The target is an inhibitor I9 domain-containing protein from Malassezia.

Target sequence: MQSFVIIFKDGVPDAELDRQAQRVSELGGEIAHRYTASFLRGFSARLPDSLAEQLRQETEGQRHPTIDYIEPDQPMKMQ

Starting minibinder: MSDEEEMKAVLAHLEENVNWIEENVDKEEKREAVESALRLVIMILEKIIKFIAKNGDFSDEVKETAHDLMSRARKVLQ

The two are predicted to dock like this:
């Protein structure tokens, strides 16, 4: 599994962040840190390659309603 | 945790990223990693700077750090 930082659109409510984090966990991911500040909304997670590819493809097609960015977590980690 | 404390923590992590980017920008084997890190850093800094401008009751330390990191990141893009 590889670590990713996932950033959601501005204004996404906490309940939706929680829902997305729970779905990631149910699909085999591991949530590392959550970002719930009003200026930065998202989480970091370790993802199976298949889930990461799915989310990346959905984000590139702009079909994911709430995700703005999904990028691999580089050697230093977002906490 | 307060917004000031959360902002400081995020900025400290971004500074580590910018330091790493500056150390590795000339390494061809790191090119994709540097580009990915730079996209993430600039995206987050844009959100931070807009938030500070709109709701800016943050310390001078926070404001100066955010603008310094953005200036450094933009210089790497050139």
């Amino acid at each position: 599994m590889q670590s990713f930082v996932i950033i959601f659109k501005d204004g996404v409510p906490d309940a939706e962040l929680d829902r997305q984090a729970q779905r990631v966990s149910e699909l085999g991911g591991e949530i590392a840190h959550r970002y719930t500040a009003s200026f930065l909304r998202g989480f970091s997670a370790r993802l199976p390659d298949s889930l990461a590819e799915q989310l990346r493809q959905e984000t590139e097609g702009q079909r994911h309603p709430t995700i703005d960015y999904i990028e691999p977590d580089q050697p230093m980690k977002m906490q | 945790m307060s917004d000031e404390e959360e902002m400081k923590a995020v900025l400290a992590h971004l500074e580590e990223n910018v330091n790493w980017i500056e150390e590795n920008v000339d390494k061809e084997e790191k090119r994709e990693a540097v580009e990915s890190a730079l996209r993430l850093v600039i995206m987050i800094l844009e959100k931070i700077i807009k938030f500070i401008a709109k709701n800016g009751d943050f310390s001078d330390e926070v404001k100066e750090t955010a603008h310094d990191l953005m200036s450094r990141a933009r210089k790497v893009l050139q």

None of these binders has been made or tested; all structures and binding effects are predictions.

## Candidate 1: L40Q/I44L

Should L40Q/I44L be made, recognition of the target is predicted to deteriorate. In the starting design, binder L40 and I44 on helix 2 rest against target V5 and target L40, respectively. The candidate cannot be placed reliably, perhaps because polar glutamine suits a hydrophobic contact poorly. The starting design remains the parent, the best design so far.

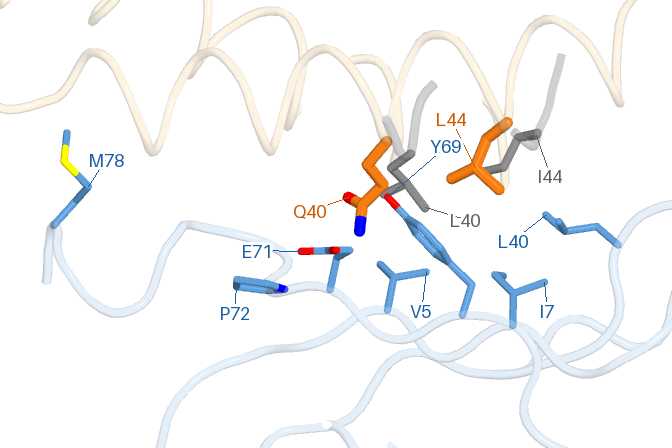
L40Q/I44L near target V5, I7 and L40, with old side chains gray, new ones orange and target residues blue. Dashes in these pictures mark polar contacts in a single prediction; the description keeps to bonds found in a majority of the models.

## Candidate 2: M7L/V10Y

For M7L/V10Y, the computed consequence for complex formation is a gain. On helix 1, leucine keeps methionine's contact with target F39. Tyrosine retains valine's contacts with target F39 and L40 and also reaches A37 and M78, while binder E16 picks up target M76. The ring's wider hydrophobic coverage plausibly helps, though neither substitution is tried alone. Both carry forward.

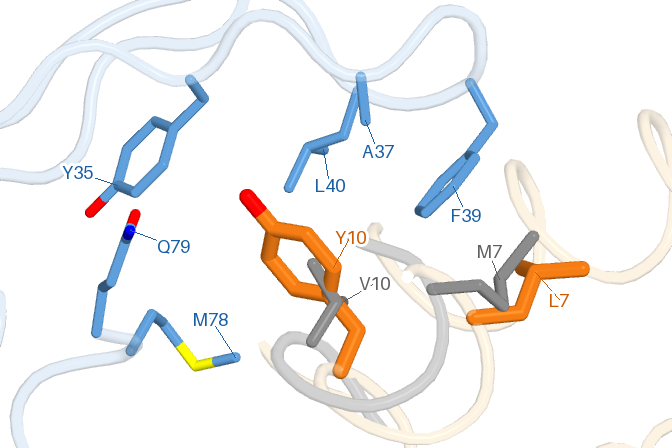
M7L/V10Y beside target A37, F39, L40 and M78.

## Candidate 3: E6I/F51A

With E6I/F51A under evaluation, the modelled result is a far looser binder than the parent. Binder E6 on helix 1 lies against target A37 and F39, and F51 on helix 2 also meets F39. No dependable complex emerges for the candidate. Removing the aromatic ring may uncover target F39, but E6I could contribute too.

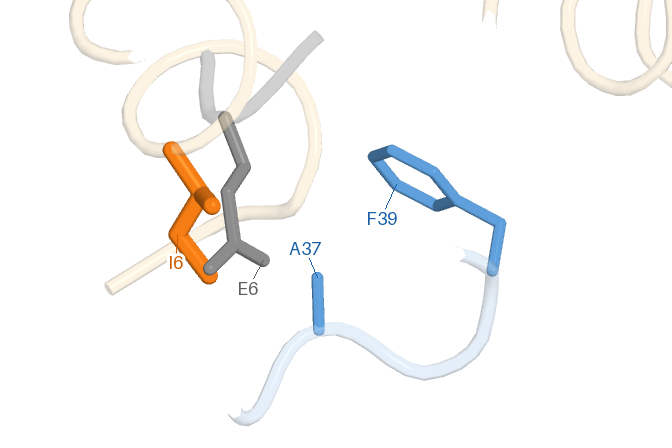
E6I next to target A37 and F39.

## Candidate 4: L7M/S36N

On a quick pass, L7M/S36N seems to hurt predicted binding. Methionine still meets target F39, and asparagine on helix 2 only grazes target P72, as serine does. Binder F51 gains target S38 while binder E16 loses target M76. These small changes do not clearly explain the decline.

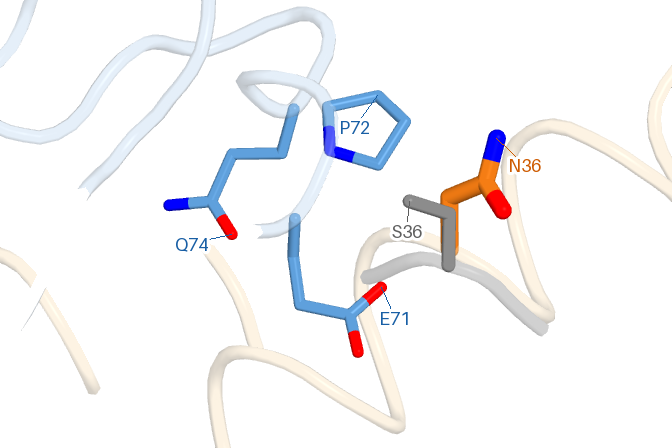
S36N with target E71, P72 and Q74.

## Candidate 5: D3Y/R39H

D3Y/R39H, compared with the parent, is predicted to reduce affinity. Binder position 3 only brushes target S38 with either side chain. R39 on helix 2 forms a salt bridge with target E71, which the shorter, mostly uncharged histidine scarcely reaches. Losing that charge pair is the likeliest cost. Target M76 also trades its contact with binder E16 for one with binder L40.

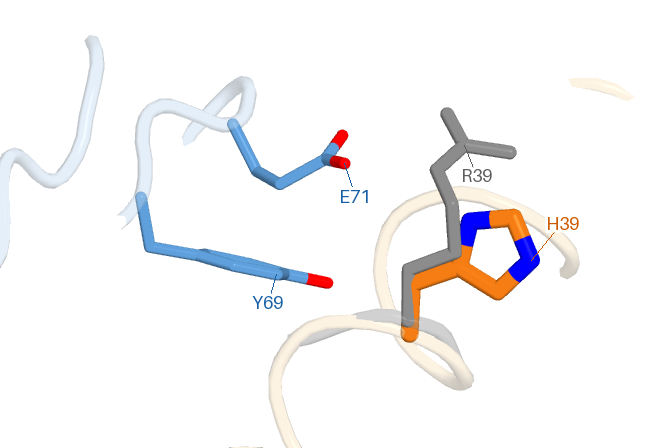
R39H beside target Y69 and E71.

## Candidate 6: E16K/W20E

E16K/W20E is likely, by prediction, beneficial for binding. On helix 1, K16 gives up the contact E16 makes with target M76. E20 takes over that methionine, whereas W20 leans on target P75, and binder S36 gains target Q74. Glutamate's flexible stem may fit this loop better than a bulky ring. The candidate becomes the parent.

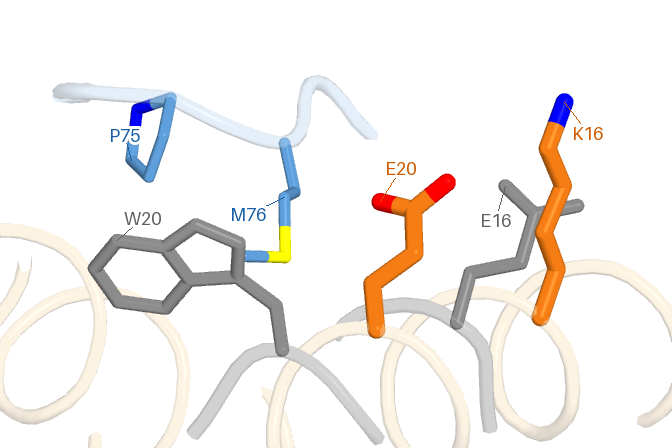
E16K/W20E with target P75 and M76.

## Candidate 7: N17D/L40I/K47S

If N17D/L40I/K47S is introduced, modelled recognition deteriorates sharply. In the parent, N17 skims target M76 and M78, binder L40 sits on target V5 and Y69, and K47 touches target I7 while pairing with D10 and D68. The candidate has no trustworthy placement. Serine cannot replace those salt bridges, a plausible cause, although the three effects cannot be separated.

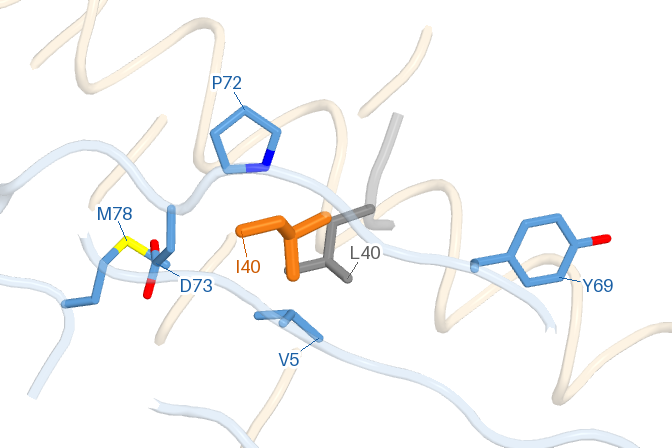
Binder L40I among target V5, Y69 and P72.

## Candidate 8: E20Q/F51M

The predicted effect of E20Q/F51M on complex formation is a large loss. The parent's E20 contacts target M76, and its F51 covers target S38 and F39; the candidate's arrangement is too uncertain to read. Both candidates that replace F51 fare badly, suggesting that the ring matters, though each carries another substitution.

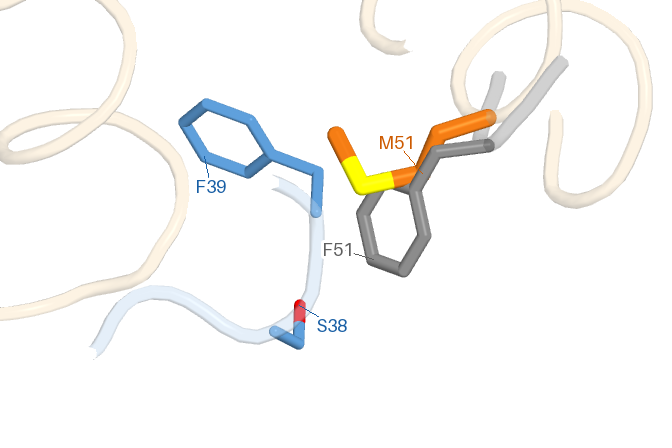
F51M next to target S38 and F39.

## Candidate 9: I21S/L40Y

Here I21S/L40Y is evaluated, and the binder is expected to hold more loosely than the parent. Serine drops the faint contact between binder I21 and target M76. Tyrosine keeps leucine's contact with target V5 but exchanges Y69 for M76. Its larger ring may fit poorly against the target's strands.

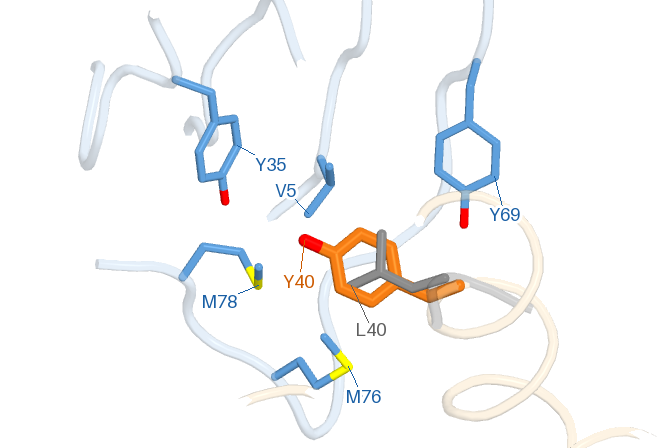
Binder L40Y with target V5, Y69 and M76.

## Candidate 10: L7M/E20W/A33P

At first look, L7M/E20W/A33P seems to weaken computed binding. M7 stays on target F39, W20 swaps target M76 for P75, and position 33 still just grazes target Q74. Binder S36 loses Q74, while gains include a hydrogen bond from binder N17 to the target M76 backbone. Proline may strain helix 2, and the two reversions may undo earlier benefits.

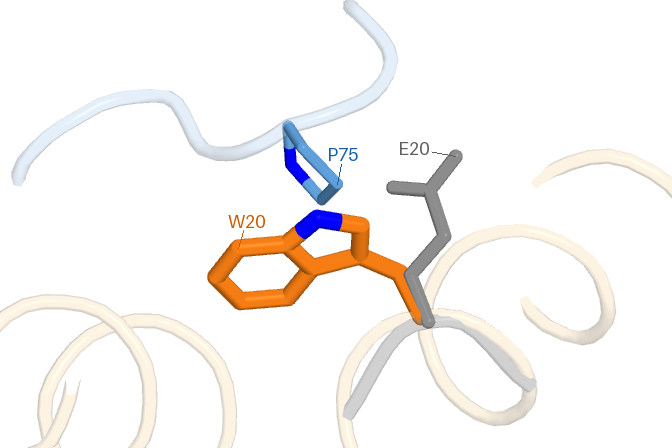
E20W near target P75, with the parent overlaid on the candidate's pose.

## Candidate 11: L7M/M43K

Against the parent, L7M/M43K is predicted to lower affinity. Position 7 keeps target F39. M43 on helix 2 lies on target I7 and Y69; lysine leaves I7, keeps Y69, and adds a backbone hydrogen bond with Y69 and a salt bridge with E71. However, binder L40 loses target Y69 and binder I48 loses target F39. The new polar contacts apparently do not repay the lost packing.

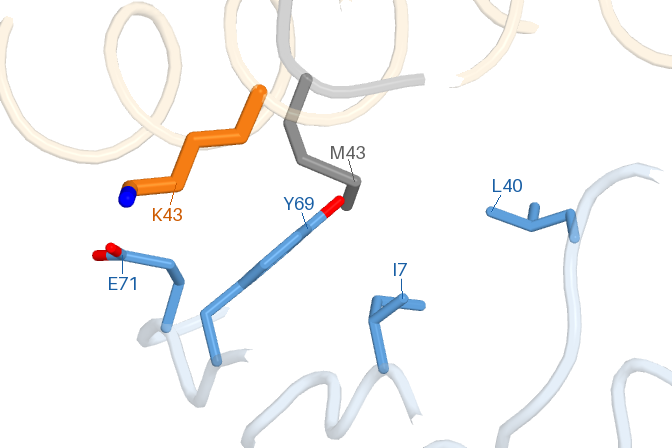
M43K among target I7, L40, Y69 and E71.

## Candidate 12: E6D/L14R

E6D/L14R is expected to be strongly detrimental to binding. On the parent's helix 1, E6 meets target A37 and F39, and L14 meets target M78. The candidate finds no convincing position on the target. Arginine may bring charge into a hydrophobic contact, and aspartate may lack glutamate's reach.

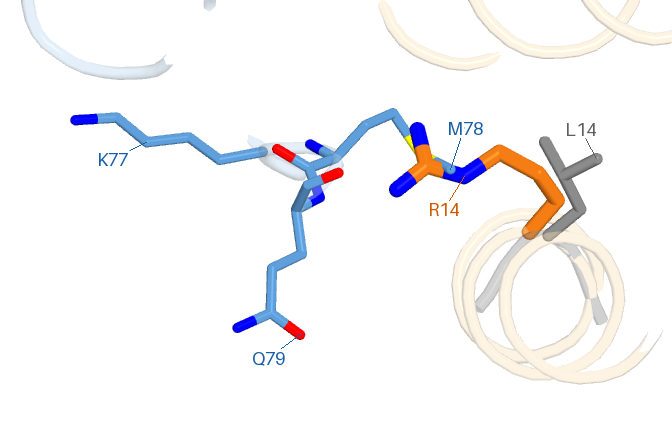
L14R near target K77, M78 and Q79, with the candidate overlaid on the parent's pose.

## Candidate 13: Y10S/I44A/I48R

Should Y10S/I44A/I48R be made, predicted recognition falls steeply. Binder positions 10 and 44 both lose target L40, and the binder docks differently. S10 and R48 still touch target F39, A44 meets target E71, and R48 adds a hydrogen bond to target Y69 and a salt bridge to E71. Stripping hydrophobic bulk probably removes support for the parent's orientation.

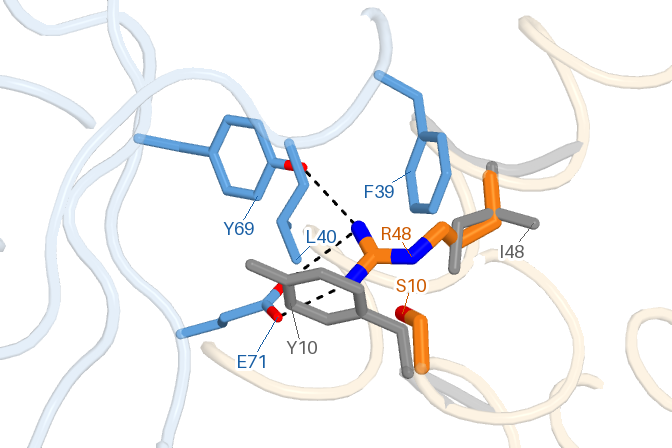
Y10S/I48R with target F39, L40, Y69 and E71, the parent overlaid on the candidate's pose.

## Candidate 14: E6L/M43V

For E6L/M43V, the modelled consequence for complex formation is a loss. L6 keeps target F39 but loses A37, and V43 keeps target Y69 but loses I7. Valine may be too small to fill the space over the strands, although E6L could share the cost.

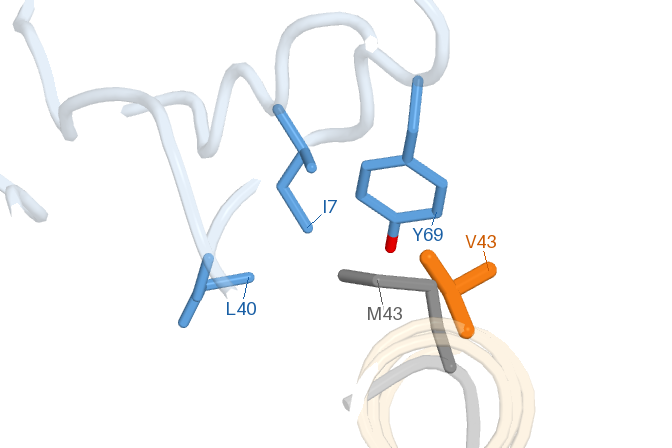
M43V beside target I7, L40 and Y69.

## Candidate 15: E6L/A37K

Evaluating E6L/A37K gives a binder predicted to be about as tight as the parent. This time L6 retains both target A37 and F39. Binder K37 keeps alanine's contact with target M76 and adds a salt bridge to D73, while binder S36 loses target Q74. Neither the bridge nor added packing on target Y35, M76 and K77 brings a clear net benefit, so the parent stays.

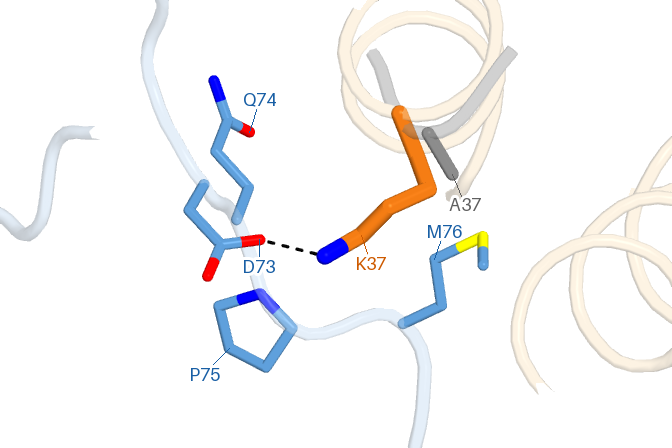
Binder A37K with target D73, Q74 and M76.

## Candidate 16: V25K/E32Q/M43I

V25K/E32Q/M43I, compared with the parent, is predicted to enhance affinity. Binder loop position 25 still makes no lasting contact, Q32 on helix 2 newly brushes target Q74, and I43 keeps target Y69 while trading I7 for E71. The binder shifts, bringing its N24 and V34 onto target M76, while its L40 leaves target Y69 and its K47 leaves target I7. Closer packing around M76 may explain the gain, but no single substitution can be credited. All three carry forward.

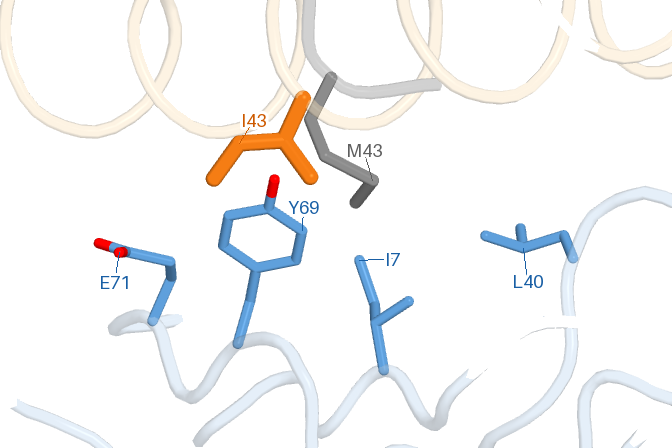
M43I among target I7, L40, Y69 and E71.

## The design and its interface

Candidate 16 is the best overall, carrying M7L/V10Y/E16K/W20E/V25K/E32Q/M43I. Its predicted binding is far better than the starting design's, with moderate confidence in the interface.

Final sequence: MSDEEELKAYLAHLEKNVNEIEENKDKEEKRQAVESALRLVIIILEKIIKFIAKNGDFSDEVKETAHDLMSRARKVLQ

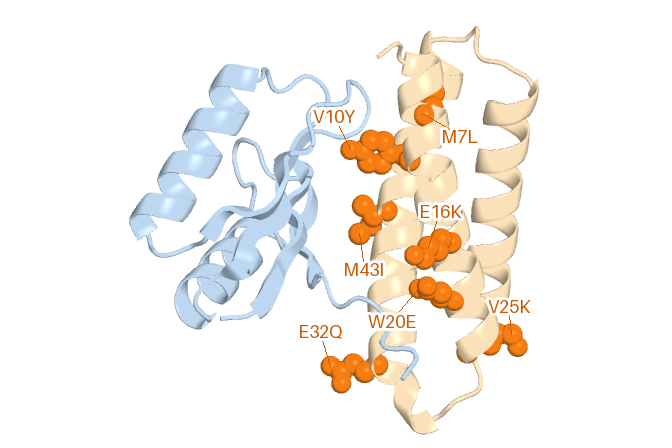
The final complex, with the target pale blue, the binder pale orange and side chains that differ from the start as orange spheres.

The predictions favor hydrophobic cover for target F39 and L40, supplied by binder L7, I44 and I48 and the aromatic Y10 and F51. Over the target's strands, they favor leucine at binder position 40, against V5, and isoleucine or methionine at 43, against Y69. Target acids call for long basic side chains: binder R39 pairs with E71, K47 with D10 and D68, and K50 with D10. Around target M76, the favored arrangement mixes polar binder E20 and N24 with aliphatic I21 and V34.

Because substitutions always come in groups, preferences at single positions remain inferences. The predictions argue against removing the binder's rings at 10 and 51, shortening its basic residues at 39 and 47, replacing its L40, restoring tryptophan at 20, or putting charge at 14, 43 or 48. They do not favor an extra salt bridge that comes at the expense of hydrophobic packing.